Target, the eukaryotic large ribosomal subunit protein uL14: NTPKKGGKRRKNHKKFILKEWRDSNRGPLGRGGSSGAKFRISLGLPVGAVINCADNTGAKNLYIISVKGIKGRLNRLPAAGVGDMVMATVKKGKPELRKKVHPAVVIRQRKSYRRKDGVFLYFEDNAGVIVNNKGEMKGSAITGPVAKECADLWPRIASNAGSIA
Starting binder, a nanobody of 118 residues: QVQLQESGGGLVQAGGSLRLSCAASAAIFSLYEMGWYRQAPGKERAAAAAATSDGILMAADSVKGRFTISRDNAKNTVYLQMNSLKPEDTAVYYCAAKLDSDDDTVYWGQGTQVTVSS

Folding the sequences together gives this model.
Amino acid sequence: NTPKKGGKRRKNHKKFILKEWRDSNRGPLGRGGSSGAKFRISLGLPVGAVINCADNTGAKNLYIISVKGIKGRLNRLPAAGVGDMVMATVKKGKPELRKKVHPAVVIRQRKSYRRKDGVFLYFEDNAGVIVNNKGEMKGSAITGPVAKECADLWPRIASNAGSIA
Amino acid sequence: QVQLQESGGGLVQAGGSLRLSCAASAAIFSLYEMGWYRQAPGKERAAAAAATSDGILMAADSVKGRFTISRDNAKNTVYLQMNSLKPEDTAVYYCAAKLDSDDDTVYWGQGTQVTVSS
């Protein structure tokens, strides 16, 4: 009866994990052309913003450290909006969640924005949910509505949403 | 979102010492893993030293005992102290930064040249 199975534990000498890193191939332009074919929304959450955590992980808020997919533009402070994935840290919540970096997705924003049909809308708060790098939620439930822009991009978040606005 | 600027490179004689600095612009620098890489002419970029966000310091075997990485979170700066330099240490040295848990984004500086003459 060998207790060994598959080696979940790694006994690697601490190799420089940085050697496997590389710059993102997707600059801030990630677009294939100059057209305005993709509908853009106003982004309400700069780096440094603190938003509510709407999931049931035990995190109360999320401090945005960086916005994924937006890089190298004009020394401008990066900003996120509904549907964007960010890297965040938890400032209030369970101790095991604090002082760690979590990917998270913005599900609501107070900053008003226009949809393709011409409707302007905004939410009562700024909120996000913690995910893994594949977009799967760490929690199992979401408090409050999820913006349709977020739900359209993130099926795992949509499946946990009680309402989609 | 992170900009890295190396400094401190130059020409030094074998057996000498040099200290590289990397200044970072980052929202919370203390959460980043930091590293120094080097690339000699005709060779692949290789890790030289790293400092994790929780304070673990590492160096490649080829420089262990000679190079010491350190970081000053109050100044958003990481350093590489290079002692007992050899001609084979000649390379462009790059600073790199990565958030823990971010699988696909690494920020790189532009590099600083270190040349060790005989």

The target chain shown may be one domain of the protein, and both chains are numbered sequentially. The site combines a basic, partly hydrophobic helix (N12 to L18) with a strand running from Y63 to V67, then K68, and nearby loops that include V101 and N133. In the starting model, the binder's Q1 and CDR1 lie along the strand, CDR2 rests on the target's F16, and an acidic CDR3 reaches K68 and N133. Every structure here is computed, and each change in binding reflects how a structure prediction model rates that variant's interface; nothing is measured. Each trial edits the parent sequence, meaning the best design so far.

D102→W — predicted call: worse. In the parent sequence, D102 in CDR3 forms a salt bridge with the target's K68 and packs against M87. With tryptophan there, the model no longer settles on a reliable placement, so no new contacts can be read. A likely reason is that tryptophan carries no negative charge to pair with K68. The parent sequence is unchanged.

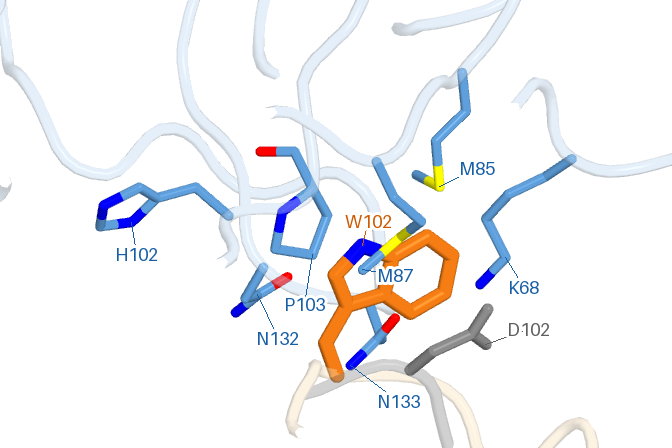
Close-up of D102→W, with the variant laid onto the earlier design's pose, the old side chain in gray, the new one in orange and target residues including K68, M87 and N133 in blue. Throughout, dashed lines are the polar contacts of just the one model drawn; the text goes by what most predictions agree on, which may be fewer bonds.

The G35→F variant looks like neither a better nor a worse binder than the parent sequence, by prediction. G35, in CDR1, makes only slight contact with the target's L18, and F35 makes equally slight contact with I17. The added aromatic ring apparently finds little surface to cover, which would fit the flat result. G35 stays.

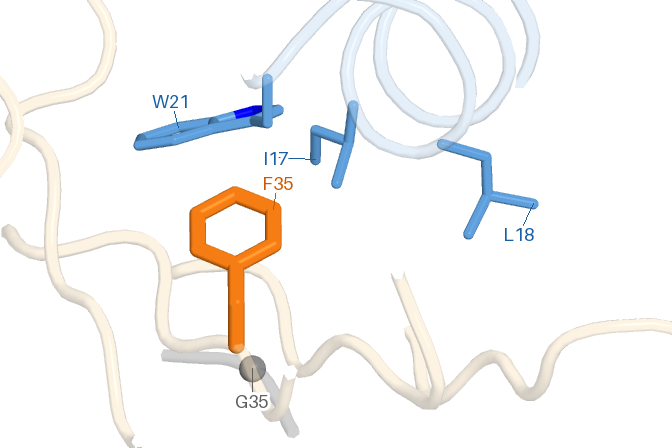
Close-up of G35→F beside the target's I17, L18 and W21.

A27→F leaves the binder a stronger binder, according to the model. A27 in CDR1 only grazes the target's V47, Y63 and I65, whereas F27 packs firmly against all three and G48 as well. The pose shifts too: Y37 exchanges its contacts with L18 for packing on W21, M58 reaches I17, and A96 reaches W21. The larger aromatic side chain probably helps by covering more of this largely hydrophobic patch. F27 is carried forward.

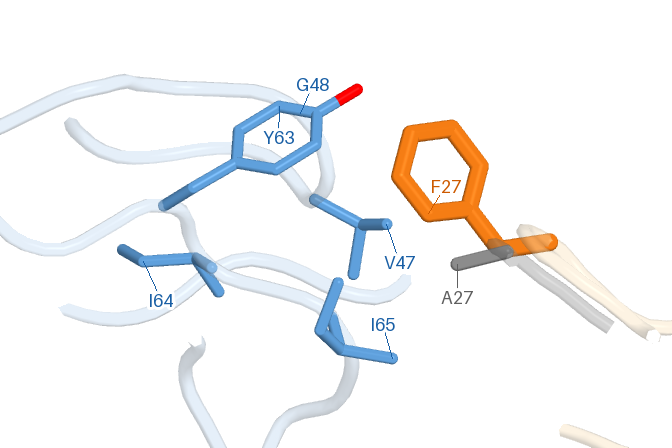
Close-up of A27→F against the target's V47, G48, Y63, I64 and I65.

After D104→G, the predicted affinity for the target is far lower. D104 in CDR3 packs against the target's K68 and forms a salt bridge with it, a second acidic partner for that lysine alongside D102. The glycine variant yields no dependable pose. Glycine has no side chain and so cannot supply the lost charge, which plausibly accounts for the drop. D104 stays.

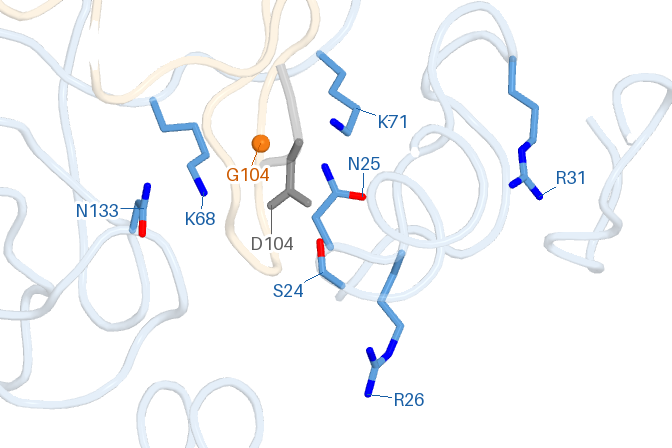
Close-up of D104→G near the target's R26, K68 and N133.

Modeling suggests that, upon D100→I, the binder loses affinity for the target. D100 in CDR3 lightly touches the target's M87 and V101, and I100 does pack on V101. Elsewhere, however, S101 loses its backbone hydrogen bond to N133, and D103 loses its packing on N133 while moving away from the like-charged E20. The hydrophobic gain probably does not repay the lost N133 contacts. D100 stays.

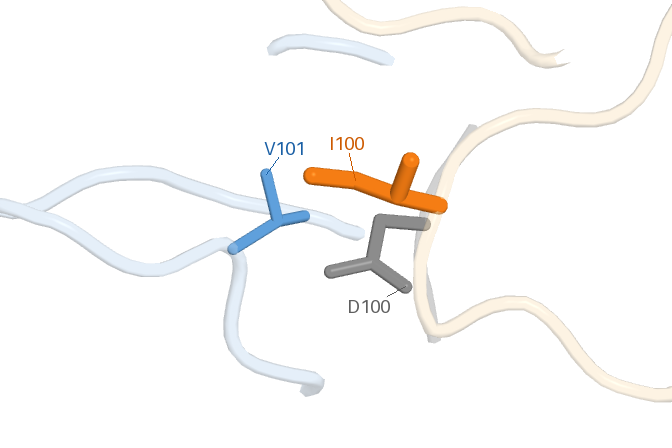
Close-up of D100→I beside the target's V101.

E33→G/D103→S — predicted call: far worse. E33 in CDR1 packs on the target's W21. D103 in CDR3 packs on N133 and hydrogen-bonds to it, although it also sits near the like-charged E20. With both edits in place, the model gives no trustworthy pose. Each edit shortens a side chain that touches the target, but the pair cannot show which matters more. Both original residues stay.

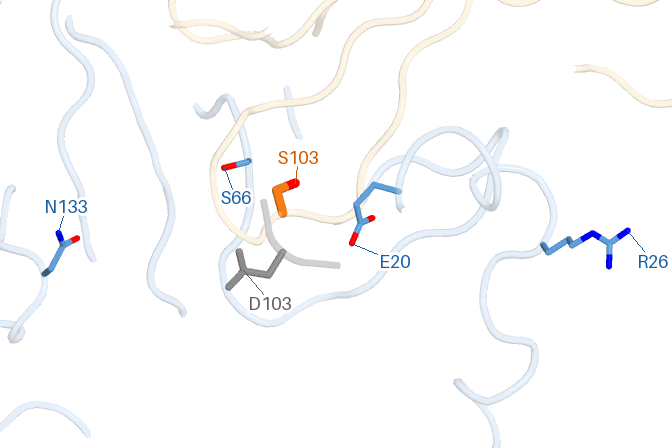
Close-up of D103→S near the target's E20, R26, S66 and N133.

The L31→T/V106→A variant looks like a far worse binder than the parent sequence in the model. L31 in CDR1 packs on the target's I65 and V101, and V106 in CDR3 packs on S24. The variant has no pose firm enough to interpret. Both edits reduce hydrophobic surface, a possible cause, but their effects cannot be separated here. Neither is kept.

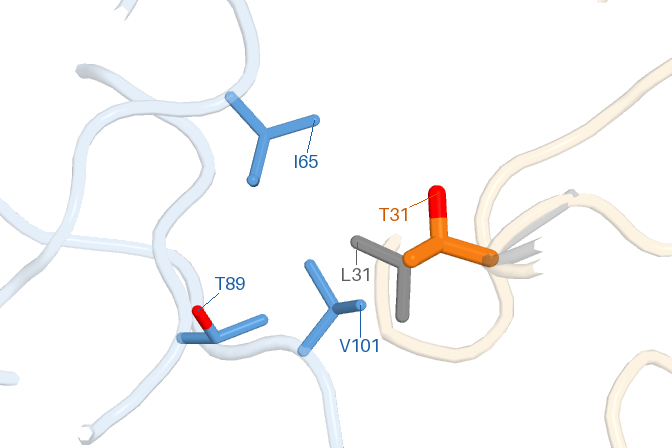
Close-up of L31→T, with the variant laid onto the earlier design's pose, near the target's I65, T89 and V101.

K98→F leaves the binder a stronger binder, by prediction. K98 in CDR3 packs on the target's W21, while F98 packs on F16 instead. The pose shifts, and some contacts disappear: Q1 with P78, A96 with W21, and L99 with I65. Replacing a positive charge with an aromatic ring probably suits a site that offers F16 among several lysines. F98 joins F27 in the parent sequence.

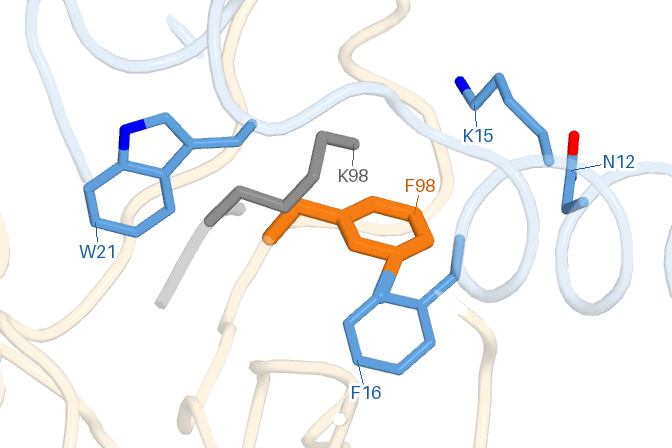
Close-up of K98→F among the target's N12, K15, F16 and W21.

After D103→H, the predicted affinity for the target is about the same. D103 holds the target's N133 through a backbone hydrogen bond, a side-chain hydrogen bond and packing. H103 keeps the backbone bond and the packing but loses the side-chain bond. In a shifted pose, Y37 hydrogen-bonds to the backbone of W21, and A47 and A50 pack on W21. These gains may offset the loss. D103 stays.

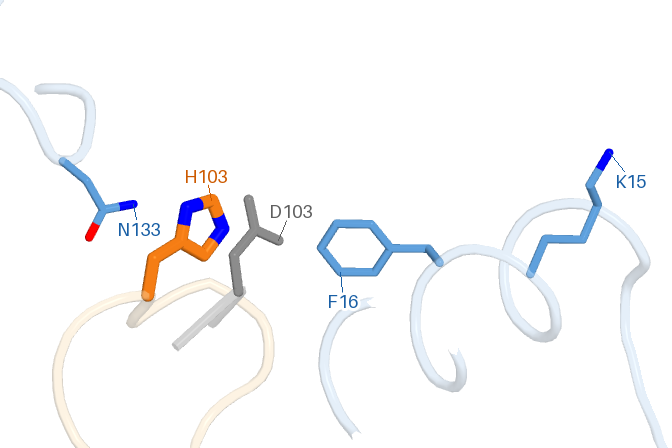
Close-up of D103→H near the target's K15, F16 and N133.

Modeling suggests that, upon I56→S, the binder gains affinity for the target. Neither I56 nor S56, in CDR2, has a steady contact with the target. The pose shifts and Q1 regains its packing on P78, but that single contact is thin evidence, and the contacts do not really explain the gain. S56 is carried forward.

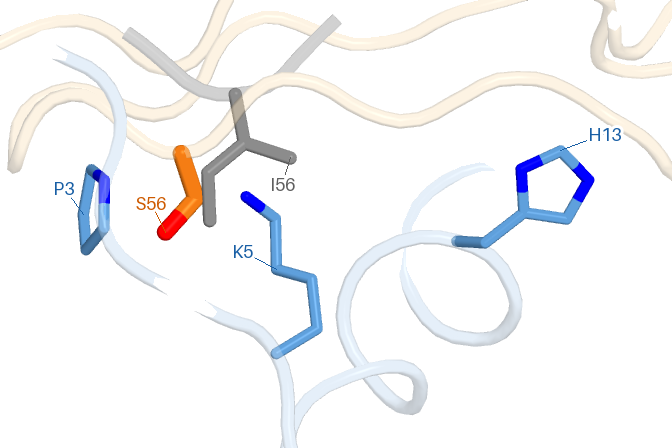
Close-up of I56→S with the target's P3, K5 and H13.

A50→V/L57→V — predicted call: better. A50 in CDR2 packs on the target's F16, and V50 packs on both F16 and K15. Position 57, also in CDR2, has no steady contact before or after. The pose shifts, with Q1 now packing on S66 and M58 on F16. The larger side chain at 50 may fill more space beside the helix, but the edits came together, so the share of each is unknown. Both valines are carried forward.

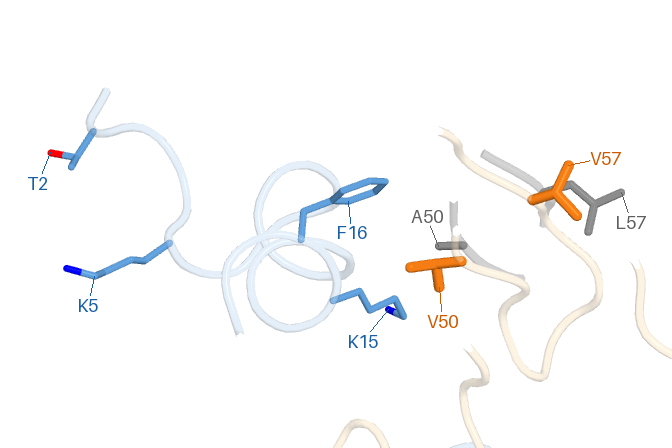
Close-up of A50→V/L57→V near the target's T2, K5, K15 and F16.

The D102→E variant looks like a far worse binder than the parent sequence, as predicted. D102 still bridges to the target's K68 and packs on M87. Glutamate keeps the negative charge, yet the model finds no convincing pose for it. Since glutamate is the longer side chain, size as well as charge seems to matter here, consistent with the earlier loss with tryptophan. D102 stays.

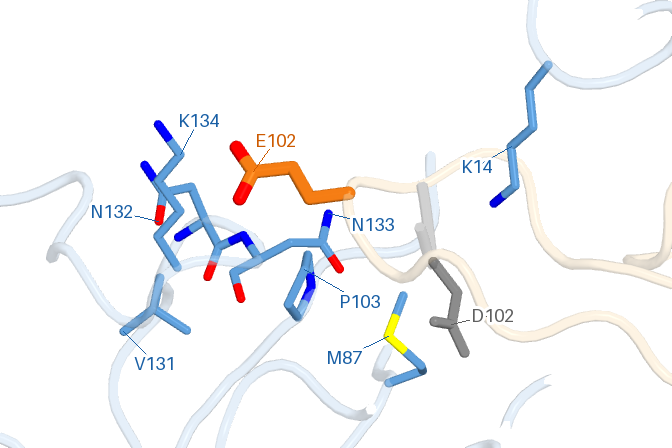
Close-up of D102→E, with the variant laid onto the earlier design's pose, near the target's K14, M87 and N133.

D103→E leaves the binder about as good a binder as before, by prediction. E103 retains the backbone hydrogen bond to the target's N133 and the packing on it, but not the side-chain hydrogen bond. Meanwhile, E33 gains a salt bridge with K15. One polar contact may simply compensate for another. D103 stays.

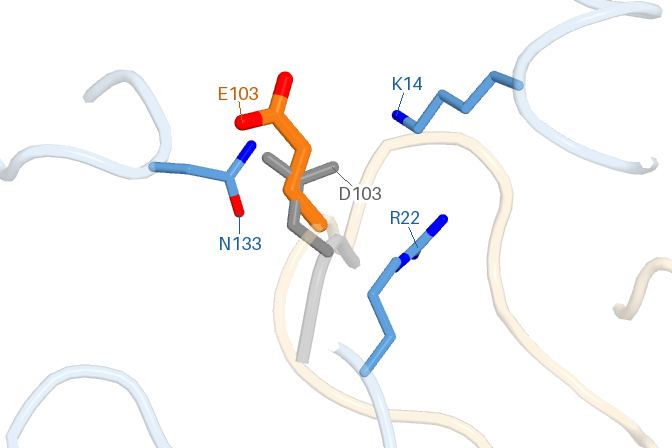
Close-up of D103→E near the target's K14, R22 and N133.

After V106→A, the predicted affinity for the target is far lower. V106 now makes only slight contact with the target's S24, and the alanine variant has no well-defined pose. So small a contact does not explain so large a drop. The result does show that this edit alone is damaging in the present parent sequence, leaving the effect of L31→T in the earlier pair unresolved. V106 stays.

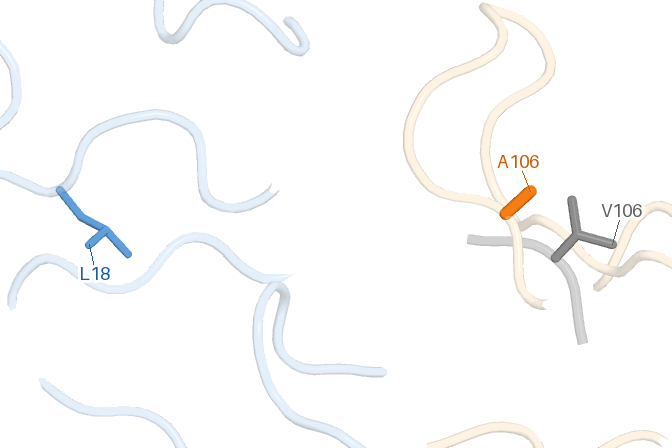
Close-up of V106→A beside the target's L18.

Modeling suggests that, upon D100→L/D103→Q, the binder loses affinity for the target. D100 now forms a salt bridge with the target's K15, and D103 holds N133 as before. L100 packs on H13 and I17 instead, while Q103 only brushes F16, E20 and N133. The pose shifts, A47 and V50 gain packing on W21, and M58 loses F16. Giving up two negative charges beside a basic helix is a plausible cause, though the edits cannot be judged separately. Both aspartates stay.

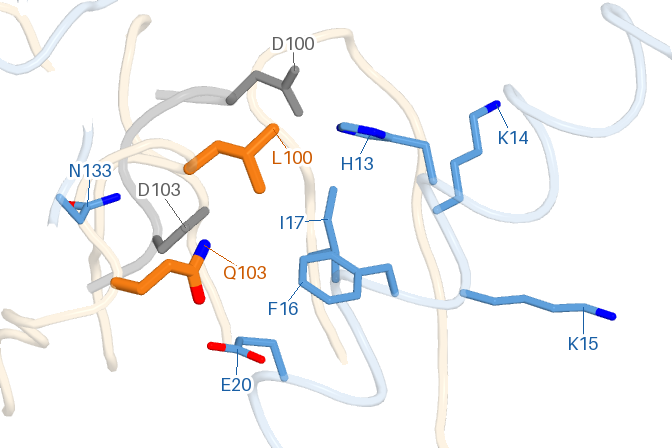
Close-up of D100→L/D103→Q near the target's H13, K15, F16 and N133.

F27→M/F98→V — predicted call: far worse. F27 packs on the target's V47, G48, Y63 and I65, and F98 now packs on K15. With both replaced, no reliable pose emerges. Each edit removes an aromatic ring from the interface, which may be the reason, but the pair does not reveal which loss weighs more. Both phenylalanines stay.

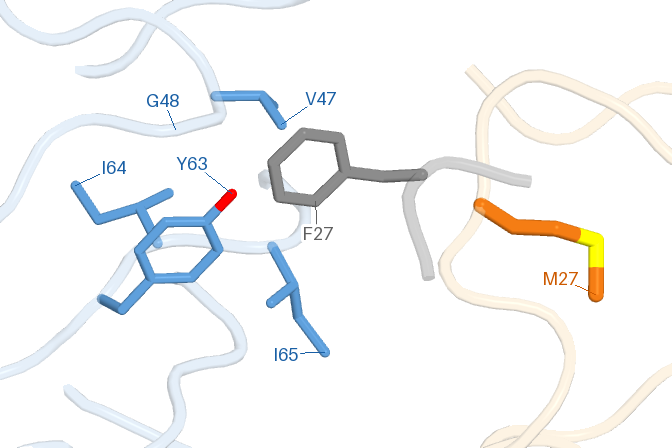
Close-up of F27→M against the target's V47, G48, Y63, I64 and I65.

The best design is therefore the parent sequence carrying A27→F, K98→F, I56→S, A50→V and L57→V. It is predicted to bind far better than the starting binder, with a confidently modeled interface.

Final binder: QVQLQESGGGLVQAGGSLRLSCAASAFIFSLYEMGWYRQAPGKERAAAAVATSDGSVMAADSVKGRFTISRDNAKNTVYLQMNSLKPEDTAVYYCAAFLDSDDDTVYWGQGTQVTVSS

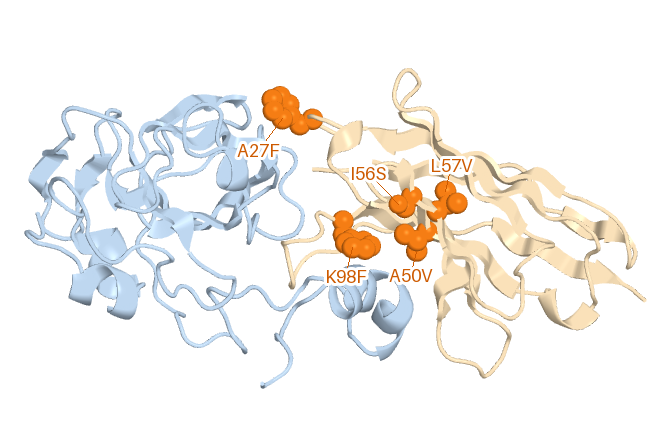
The whole final complex, with the target in pale blue, the binder in pale orange and the side chains that differ from the start as orange spheres.

The predictions favor a binder that meets this target with two kinds of surface. Against the strand, position 27 favors a large aromatic side chain: phenylalanine improves on alanine, while methionine was tried only alongside another edit. L31 offers hydrophobic packing on I65 and V101, although its importance was never isolated. Against the helix, phenylalanine at 98 is preferred to lysine, and valine at 50 adds packing on K15 and F16, with its credit shared with L57→V.

Around K68, the predictions favor short, acidic side chains. D102 tolerates neither tryptophan nor the longer glutamate, and D104 does not tolerate glycine. D100 is also best left acidic: isoleucine is worse alone, and leucine is worse in a pair. Position 103 is more forgiving, since histidine and glutamate both hold N133 about as well overall; serine and glutamine appeared only in losing pairs, so their own effects remain open.

What to avoid, then, is removing the acids at 102 and 104, lengthening the one at 102, or trimming V106, whose importance exceeds anything its contacts show. The benefit of serine at 56 is likewise unexplained, and is better treated as an observation about this design than as a rule.